Changes to a helical minibinder against FliW

The binder covered a patch of the flagellar assembly factor FliW, from Oscillospiraceae, where largely hydrophobic strands are bordered by loops carrying aromatic and charged side chains. The binder itself had 70 residues and three helices. None of these designs was made or assayed, so every structure and outcome is a prediction.

Target sequence: METLTRDFGTVTYQRKDVIEFVEPIYGFNEYKKFILLCDQEIGPQFAWLQSLEEPELCFILTNPDIVDPTYKENIPESACKVTGSNVCECWSMTAIPENFADATINLKSPILISQSSHKAAQVILDADYPVRCPIKKQAKEGTGKC

Starting binder, the first baseline: SFKLRKLAKKIEKKSEEAEDEVEKEILRDYYNTLLALFKLEEKSKSSSSKKKSFSIKDIVKELIDLIFDN

Folding the sequences together gives this model.
């Protein structure tokens, strides 16, 4: 199967690679089918969530471990079960302003992808996580309490 | 591109019309990311240097360099 993408030209994918959102990305309810693209040069901490329904729609996802290594461990099992699964990949949506050093990730509303079914959901966590957590660490202590 | 700019205008309008604050913030963040791309594209065109057009991949690479600030 082939699709046009925003940043990778035309890519080939298999039906098993399709990620289907059972709870949509907020504001993007009409877009349910995606593929996850990675770039070898950039590495595994970032991924492109490319819509199969709109070639110009693509989200940049960041592994939240780079800002908070305990974050994934603290995701409640109930959040992952929204995908119908016990085991999920966890990604954070990335916002990039004009000054790249100010880039943030959304720790409040992660994207969870079932490892077995590739069903996905954006969920809102009850814990007091920031919507815009800086990727670049602040001076001292590093992480900066968001 | 014209198609990406058309999507950006649609997203901006959705963000202004959204009533849910989570929805509004996610739409706004996506729109602002697209604006940052457009401004970088414009800067590369106005330079007399032979810079290639910026891609999202180039932006992410610069972010990685900044995160591991040396």
């Amino acid at each position: 199967m082939e699709t046009l993408t925003r940043d990778f030209g035309t890519v080939t994918y298999q039906r098993k690679d399709v990620i289907e959102f059972v709870e949509p990305i907020y504001g993007f309810n009409e877009y349910k089918k995606f593929i996850l693209l990675c770039d070898q040069e950039i590495g595994p901490q970032f991924a492109w969530l490319q819509s199969l329904e709109e070639p110009e729609l693509c989200f940049i996802l960041t592994n939240p471990d780079i800002v908070d290594p305990t974050y994934k461990e603290n995701i409640p099992e109930s959040a992952c079960k929204v995908t119908g699964s016990n085991v999920c990949e966890c990604w954070s949506m990335t916002a990039i302003p004009e000054n790249f050093a100010d880039a943030t990730i959304n720790l409040k509303s992660p994207i969870l992808i079932s490892q077995s079914s590739h069903k996905a959901a954006q969920v809102i966590l009850d814990a007091d996580y920031p919507v815009r957590c800086p990727i670049k660490k602040q001076a001292k202590e590093g992480t900066g309490k968001c | 591109s014209f198609k990406l700019r058309k999507l950006a205008k649609k997203i901006e309008k959705k963000s202004e019309e959204a009533e849910d604050e989570v929805e509004k913030e996610i739409l706004r963040d996506y729109y602002n990311t697209l604006l940052a791309l457009f401004k970088l594209e414009e800067k590369s065109k106005s330079s007399s240097s032979k810079k290639k057009s910026f891609s999202i991949k180039d932006i992410v690479k610069e972010l990685i360099d900044l995160i591991f600030d040396n």

Mutant 1. K10R+L63I left computed binding about level. In helix 1, R10 formed a hydrogen bond to target Y31, which the lysine had only grazed. In helix 3, I63 kept the leucine's packing on target I96 and F100 but lost A103. A small gain may have offset a small loss, and the baseline stayed.

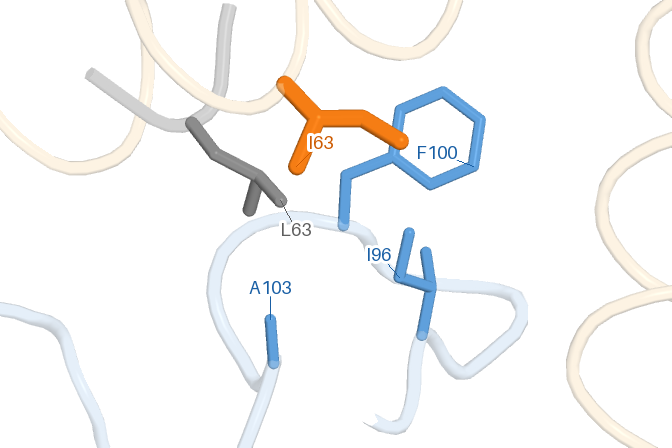
L63I beside target I96, F100 and A103, with the old side chain gray, the new one orange and target residues blue. Throughout, dashed lines are the polar contacts of just the one model drawn; some don't hold up in repeat predictions, and the text doesn't count them.

Mutant 2. With K14M+L27F, computed binding went down. Methionine in helix 1 could not reproduce the lysine's salt bridge to target E30 or its hydrogen bond to the G27 backbone. In helix 2, L27 had rested on target G27 and F28, whereas the phenylalanine met Y26 and G27. Either change could have been responsible.

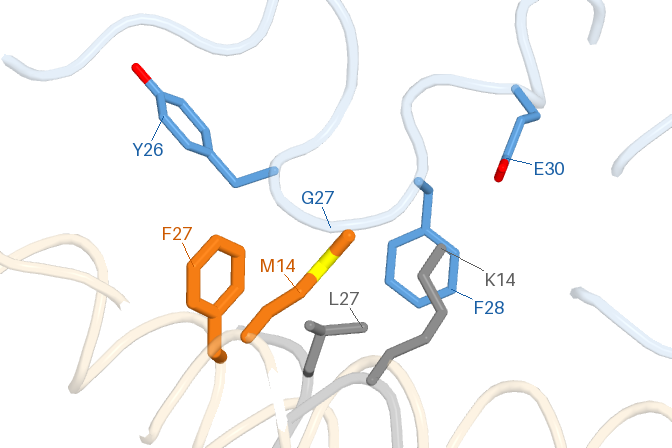
L27F and K14M with target Y26, G27, F28 and E30.

Mutant 3. L27A alone sent computed binding sharply down. The alanine made no steady contact where leucine had covered target G27 and F28. Glycine leaves the target's backbone exposed, and a methyl group was probably too short to cover it or reach the neighboring ring.

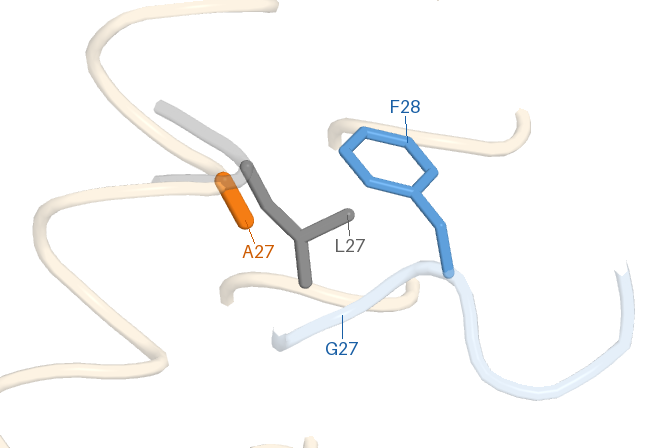
L27A with target G27 and F28.

Mutant 4. Computed binding also fell with L27P+D69G. Proline still touched target G27 and F28, but binder K14 lost its hydrogen bond to G27 and binder E23 lost its packing there, perhaps because proline distorted helix 2. Loop position 69 only brushed the target, before and after.

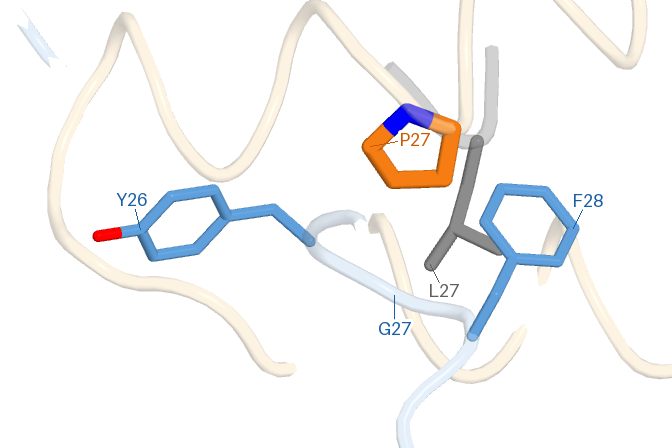
L27P with target Y26, G27 and F28.

Mutant 5. K3L made little difference to computed binding. The helix 1 lysine had lain against target E56, while the leucine found no lasting partner, suggesting that this contact contributed little. The baseline was kept.

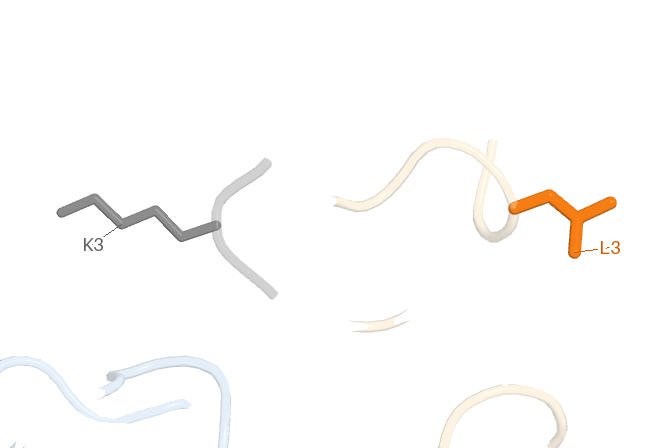
K3L, with the old binder laid onto the new pose and no target residue near enough to draw.

Mutant 6. V60A+E62S, both in helix 3, lowered computed binding. V60 had sat among target I42, F46, W48 and I60, and alanine reached only I42 and W48. Serine preserved the glutamate's contact with target F100. An underfilled hydrophobic site at position 60 seemed the likelier cause, though neither change was tried alone.

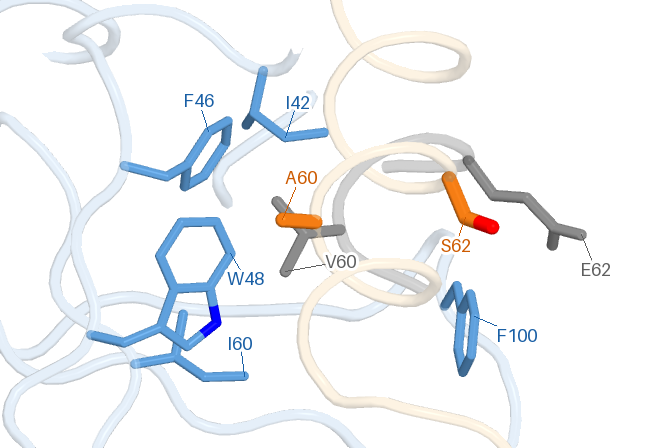
V60A and E62S with target I42, F46, W48, I60 and F100.

Mutant 7. For V60Y+E62Y, computed binding was essentially unchanged. Y60 gave up target F46 but still packed on I42, W48 and I60, and it hydrogen-bonded to R6, D7 and W48. Y62 stayed on target F100. The new bonds may have been offset by packing lost at binder I56, K57 and L63. Neither tyrosine was carried forward.

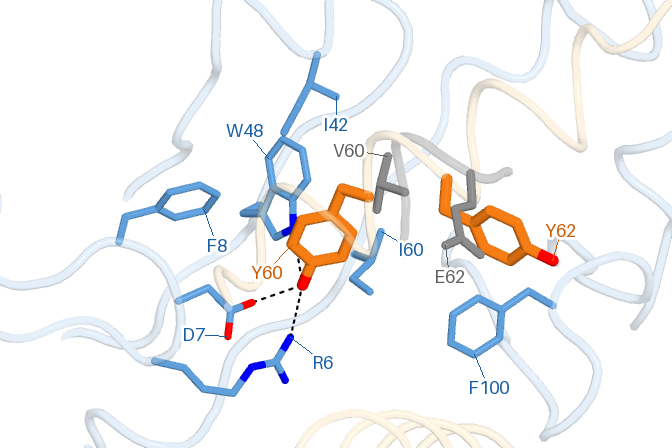
V60Y and E62Y with target R6, D7, F8, I42, W48, I60 and F100.

Mutant 8. L7F raised computed binding. The helix 1 leucine had packed on target E56 and L57, and phenylalanine kept both while extending to E54. Its broader face plausibly covered more of the leucine and the nonpolar stems of the glutamates. This became the baseline.

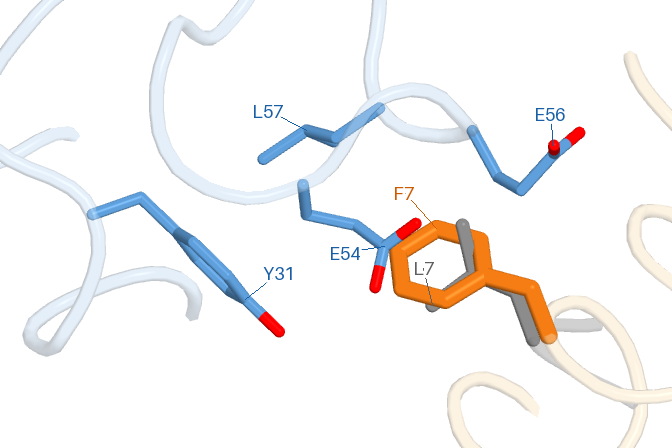
L7F with target Y31, E54, E56 and L57.

Mutant 9. On adding E23G+S55T, computed binding went up again. E23 in helix 2 had packed on target Y26 and G27, which glycine scarcely reached, and binder I26 also lost Y26. Loop residue T55 lightly touched target D7, where serine had no steady contact. These contacts did not explain the gain. Both changes joined L7F in the baseline.

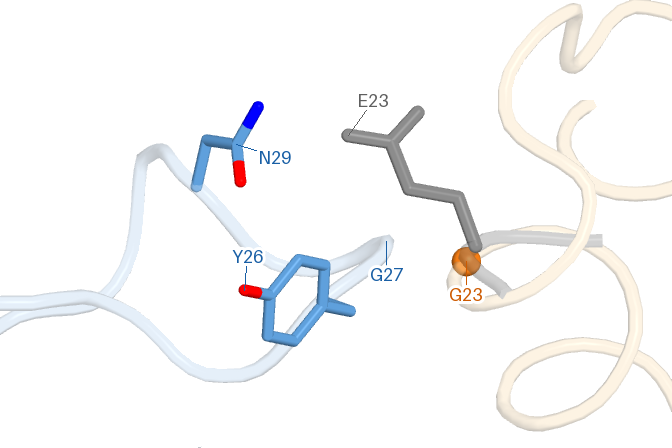
E23G with target Y26, G27 and N29.

Mutant 10. I56S+I59L held computed binding near the baseline. In helix 3, I56 had packed on target R6 and I60. Serine retained I60 and hydrogen-bonded to R6, D7 and W48, apparently trading nonpolar contact for polar bonds. L59 met target I96 and F100, as isoleucine had. The pair was not kept.

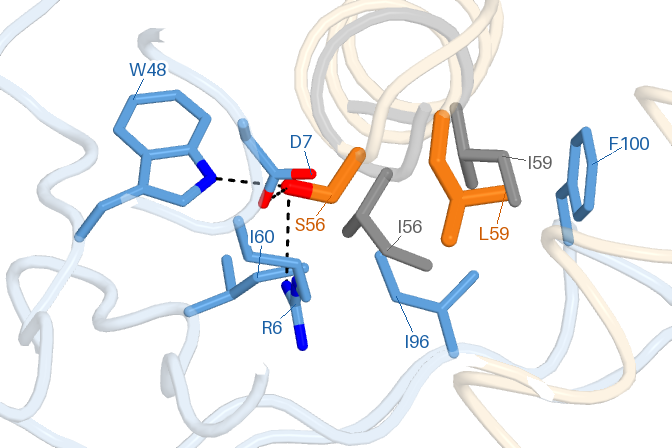
I56S and I59L with target R6, D7, W48, I60, I96 and F100.

Mutant 11. Computed binding dropped with K57R+L63F, both in helix 3. Arginine preserved the lysine's salt bridge to target D39 and packing on F8, but exchanged I42 and W48 for D7. L63 had packed on target I96 and A103, whereas F63 left I96 and added F100 and I135. The ring may have fitted this site less well.

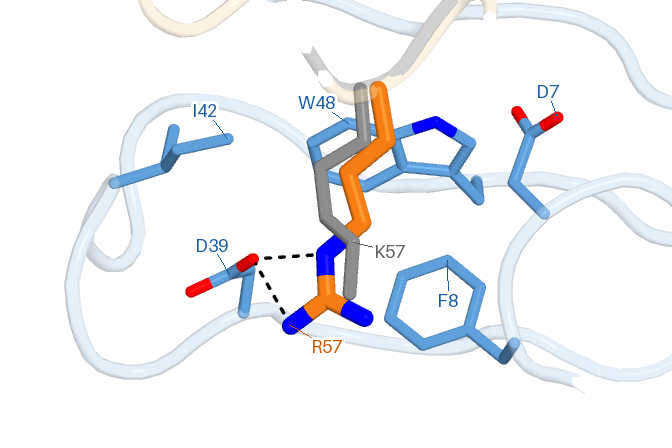
K57R with target D7, F8, D39, I42 and W48.

Mutant 12. V22L+K57R produced no clear shift in computed binding, and the baseline stood. Like valine, L22 in helix 2 packed on target Y26 and I124. R57 again paired with target D39 and lost I42, but here it retained W48 and hydrogen-bonded to the D7 backbone. This tolerance of arginine hinted that L63F had been the costlier change in mutant 11.

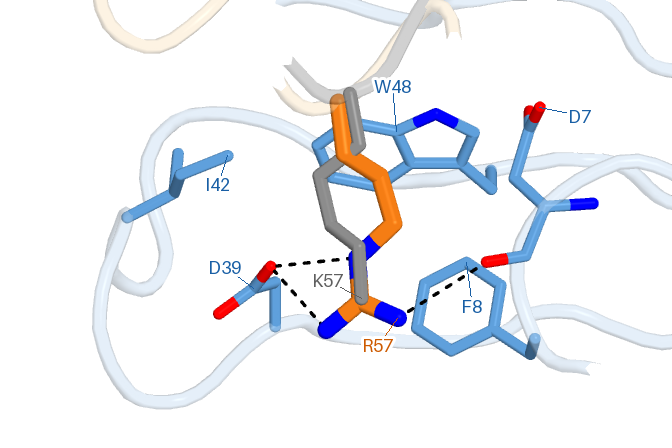
K57R with target D7, F8, D39, I42 and W48.

Mutant 13. L40V+L66R brought computed binding down. In helix 2, V40 packed on target F100, which leucine had only skimmed. In helix 3, L66 had lain on target F100 and A101, and arginine made only glancing contact with them and K136. Putting a charge on this nonpolar patch, near a lysine, was a plausible cause.

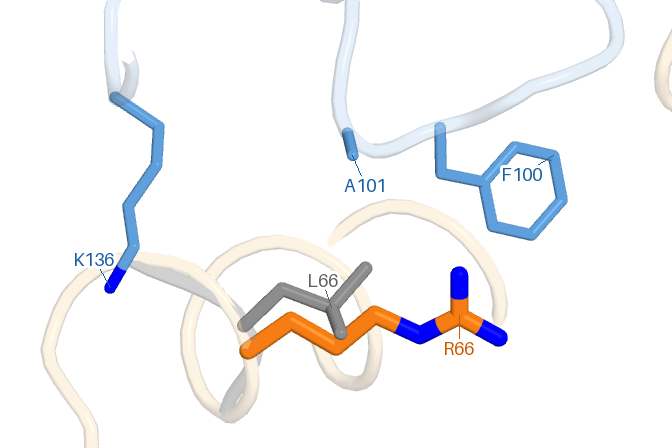
L66R with target F100, A101 and K136.

Mutant 14. After L4F, computed binding fell steeply. The helix 1 leucine had packed on target R6 and E56, but phenylalanine lost R6 and hardly touched E56. The rigid ring probably could not settle against these side chains as leucine had, although the same substitution had helped one turn along.

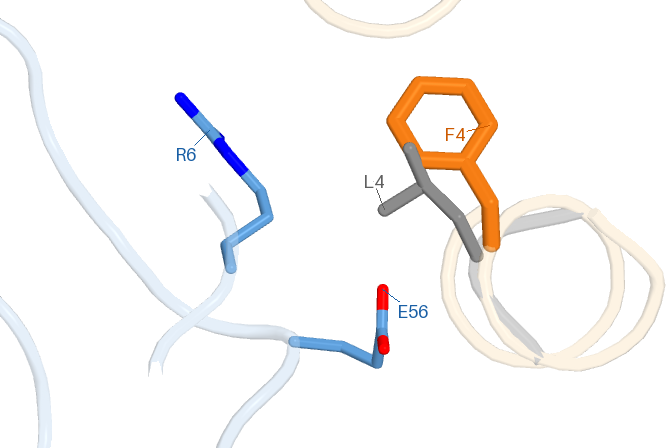
L4F with target R6 and E56.

Mutant 15. L27Y+Y30I, both in helix 2, drove computed binding far down. Y30 had packed on target F28, L57 and F59 and hydrogen-bonded to R6 and the backbones of E56 and C58. Isoleucine, lacking both ring and hydroxyl, touched Y26 and M93 instead. Y27 abandoned target G27 and F28 for Y26, and binder K14 lost its bond to G27. The cost could not be divided between the changes.

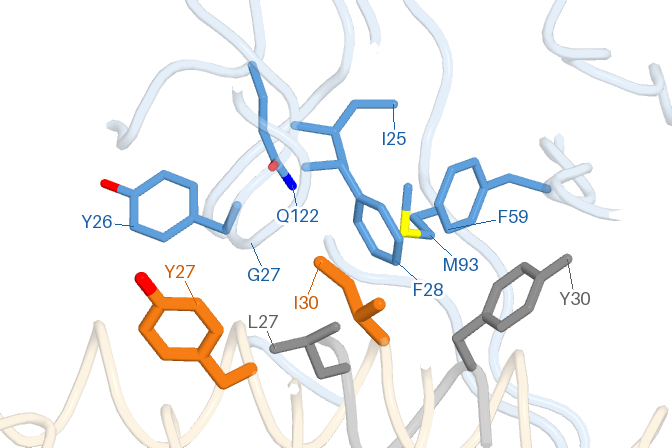
Y30I and L27Y with target I25, Y26, G27, F28, F59, M93 and Q122.

Mutant 16. With F7Y+D29F, computed binding went down heavily, and the binder could not be placed reliably, so its new contacts were unknown. F7 had packed on target E54, E56 and L57. D29, in helix 2, had touched target A95 and formed a salt bridge with R132. Phenylalanine cannot make that bridge, but the added hydroxyl at position 7 may also have mattered.

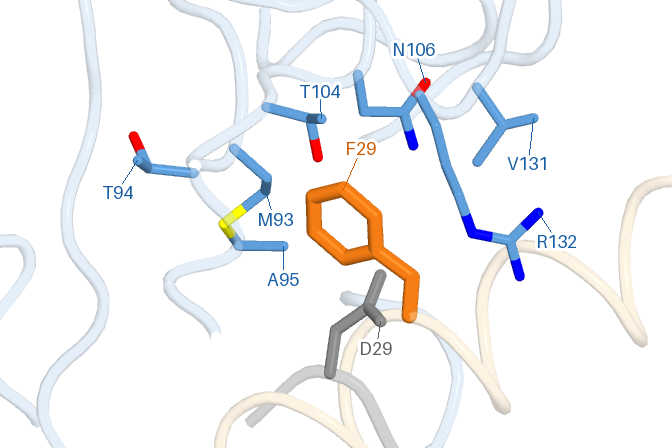
D29F with target M93, T94, A95, T104, N106, V131 and R132.

The best design was mutant 9, carrying L7F+E23G+S55T. Its computed binding was far above that of the start, and its interface was predicted with confidence.

Final binder: SFKLRKFAKKIEKKSEEAEDEVGKEILRDYYNTLLALFKLEEKSKSSSSKKKSFTIKDIVKELIDLIFDN

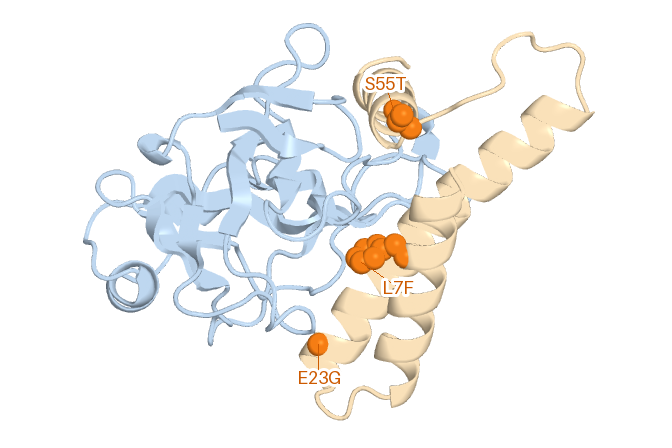
The final complex, with the target pale blue, the binder pale orange and side chains that differ from the start as orange spheres.

Against FliW, the predictions favored hydrophobic side chains sized to each site. The clearest cases were binder L27 over target G27 and F28, L4 against R6 and E56, and F7 across E54, E56 and L57. Evidence from paired changes also supported Y30 in the middle of the interface, with its ring buried and its hydrogen bonds intact. In helix 3, it pointed to a side chain larger than alanine at position 60, an aliphatic one at 63 and a nonpolar one at 66.

Around this core, the favored design kept complementary charges: binder K14 with target E30, D29 with R132, and a basic residue at 57 with D39. G23 and T55 were favored as a pair, while positions 3, 10, 22, 56 and 59 appeared tolerant of the changes tried. The predictions argued most directly against alanine at 27 and phenylalanine at 4, and more tentatively against proline or aromatic rings at 27, arginine at 66, and replacing K14, D29 or Y30 with nonpolar residues.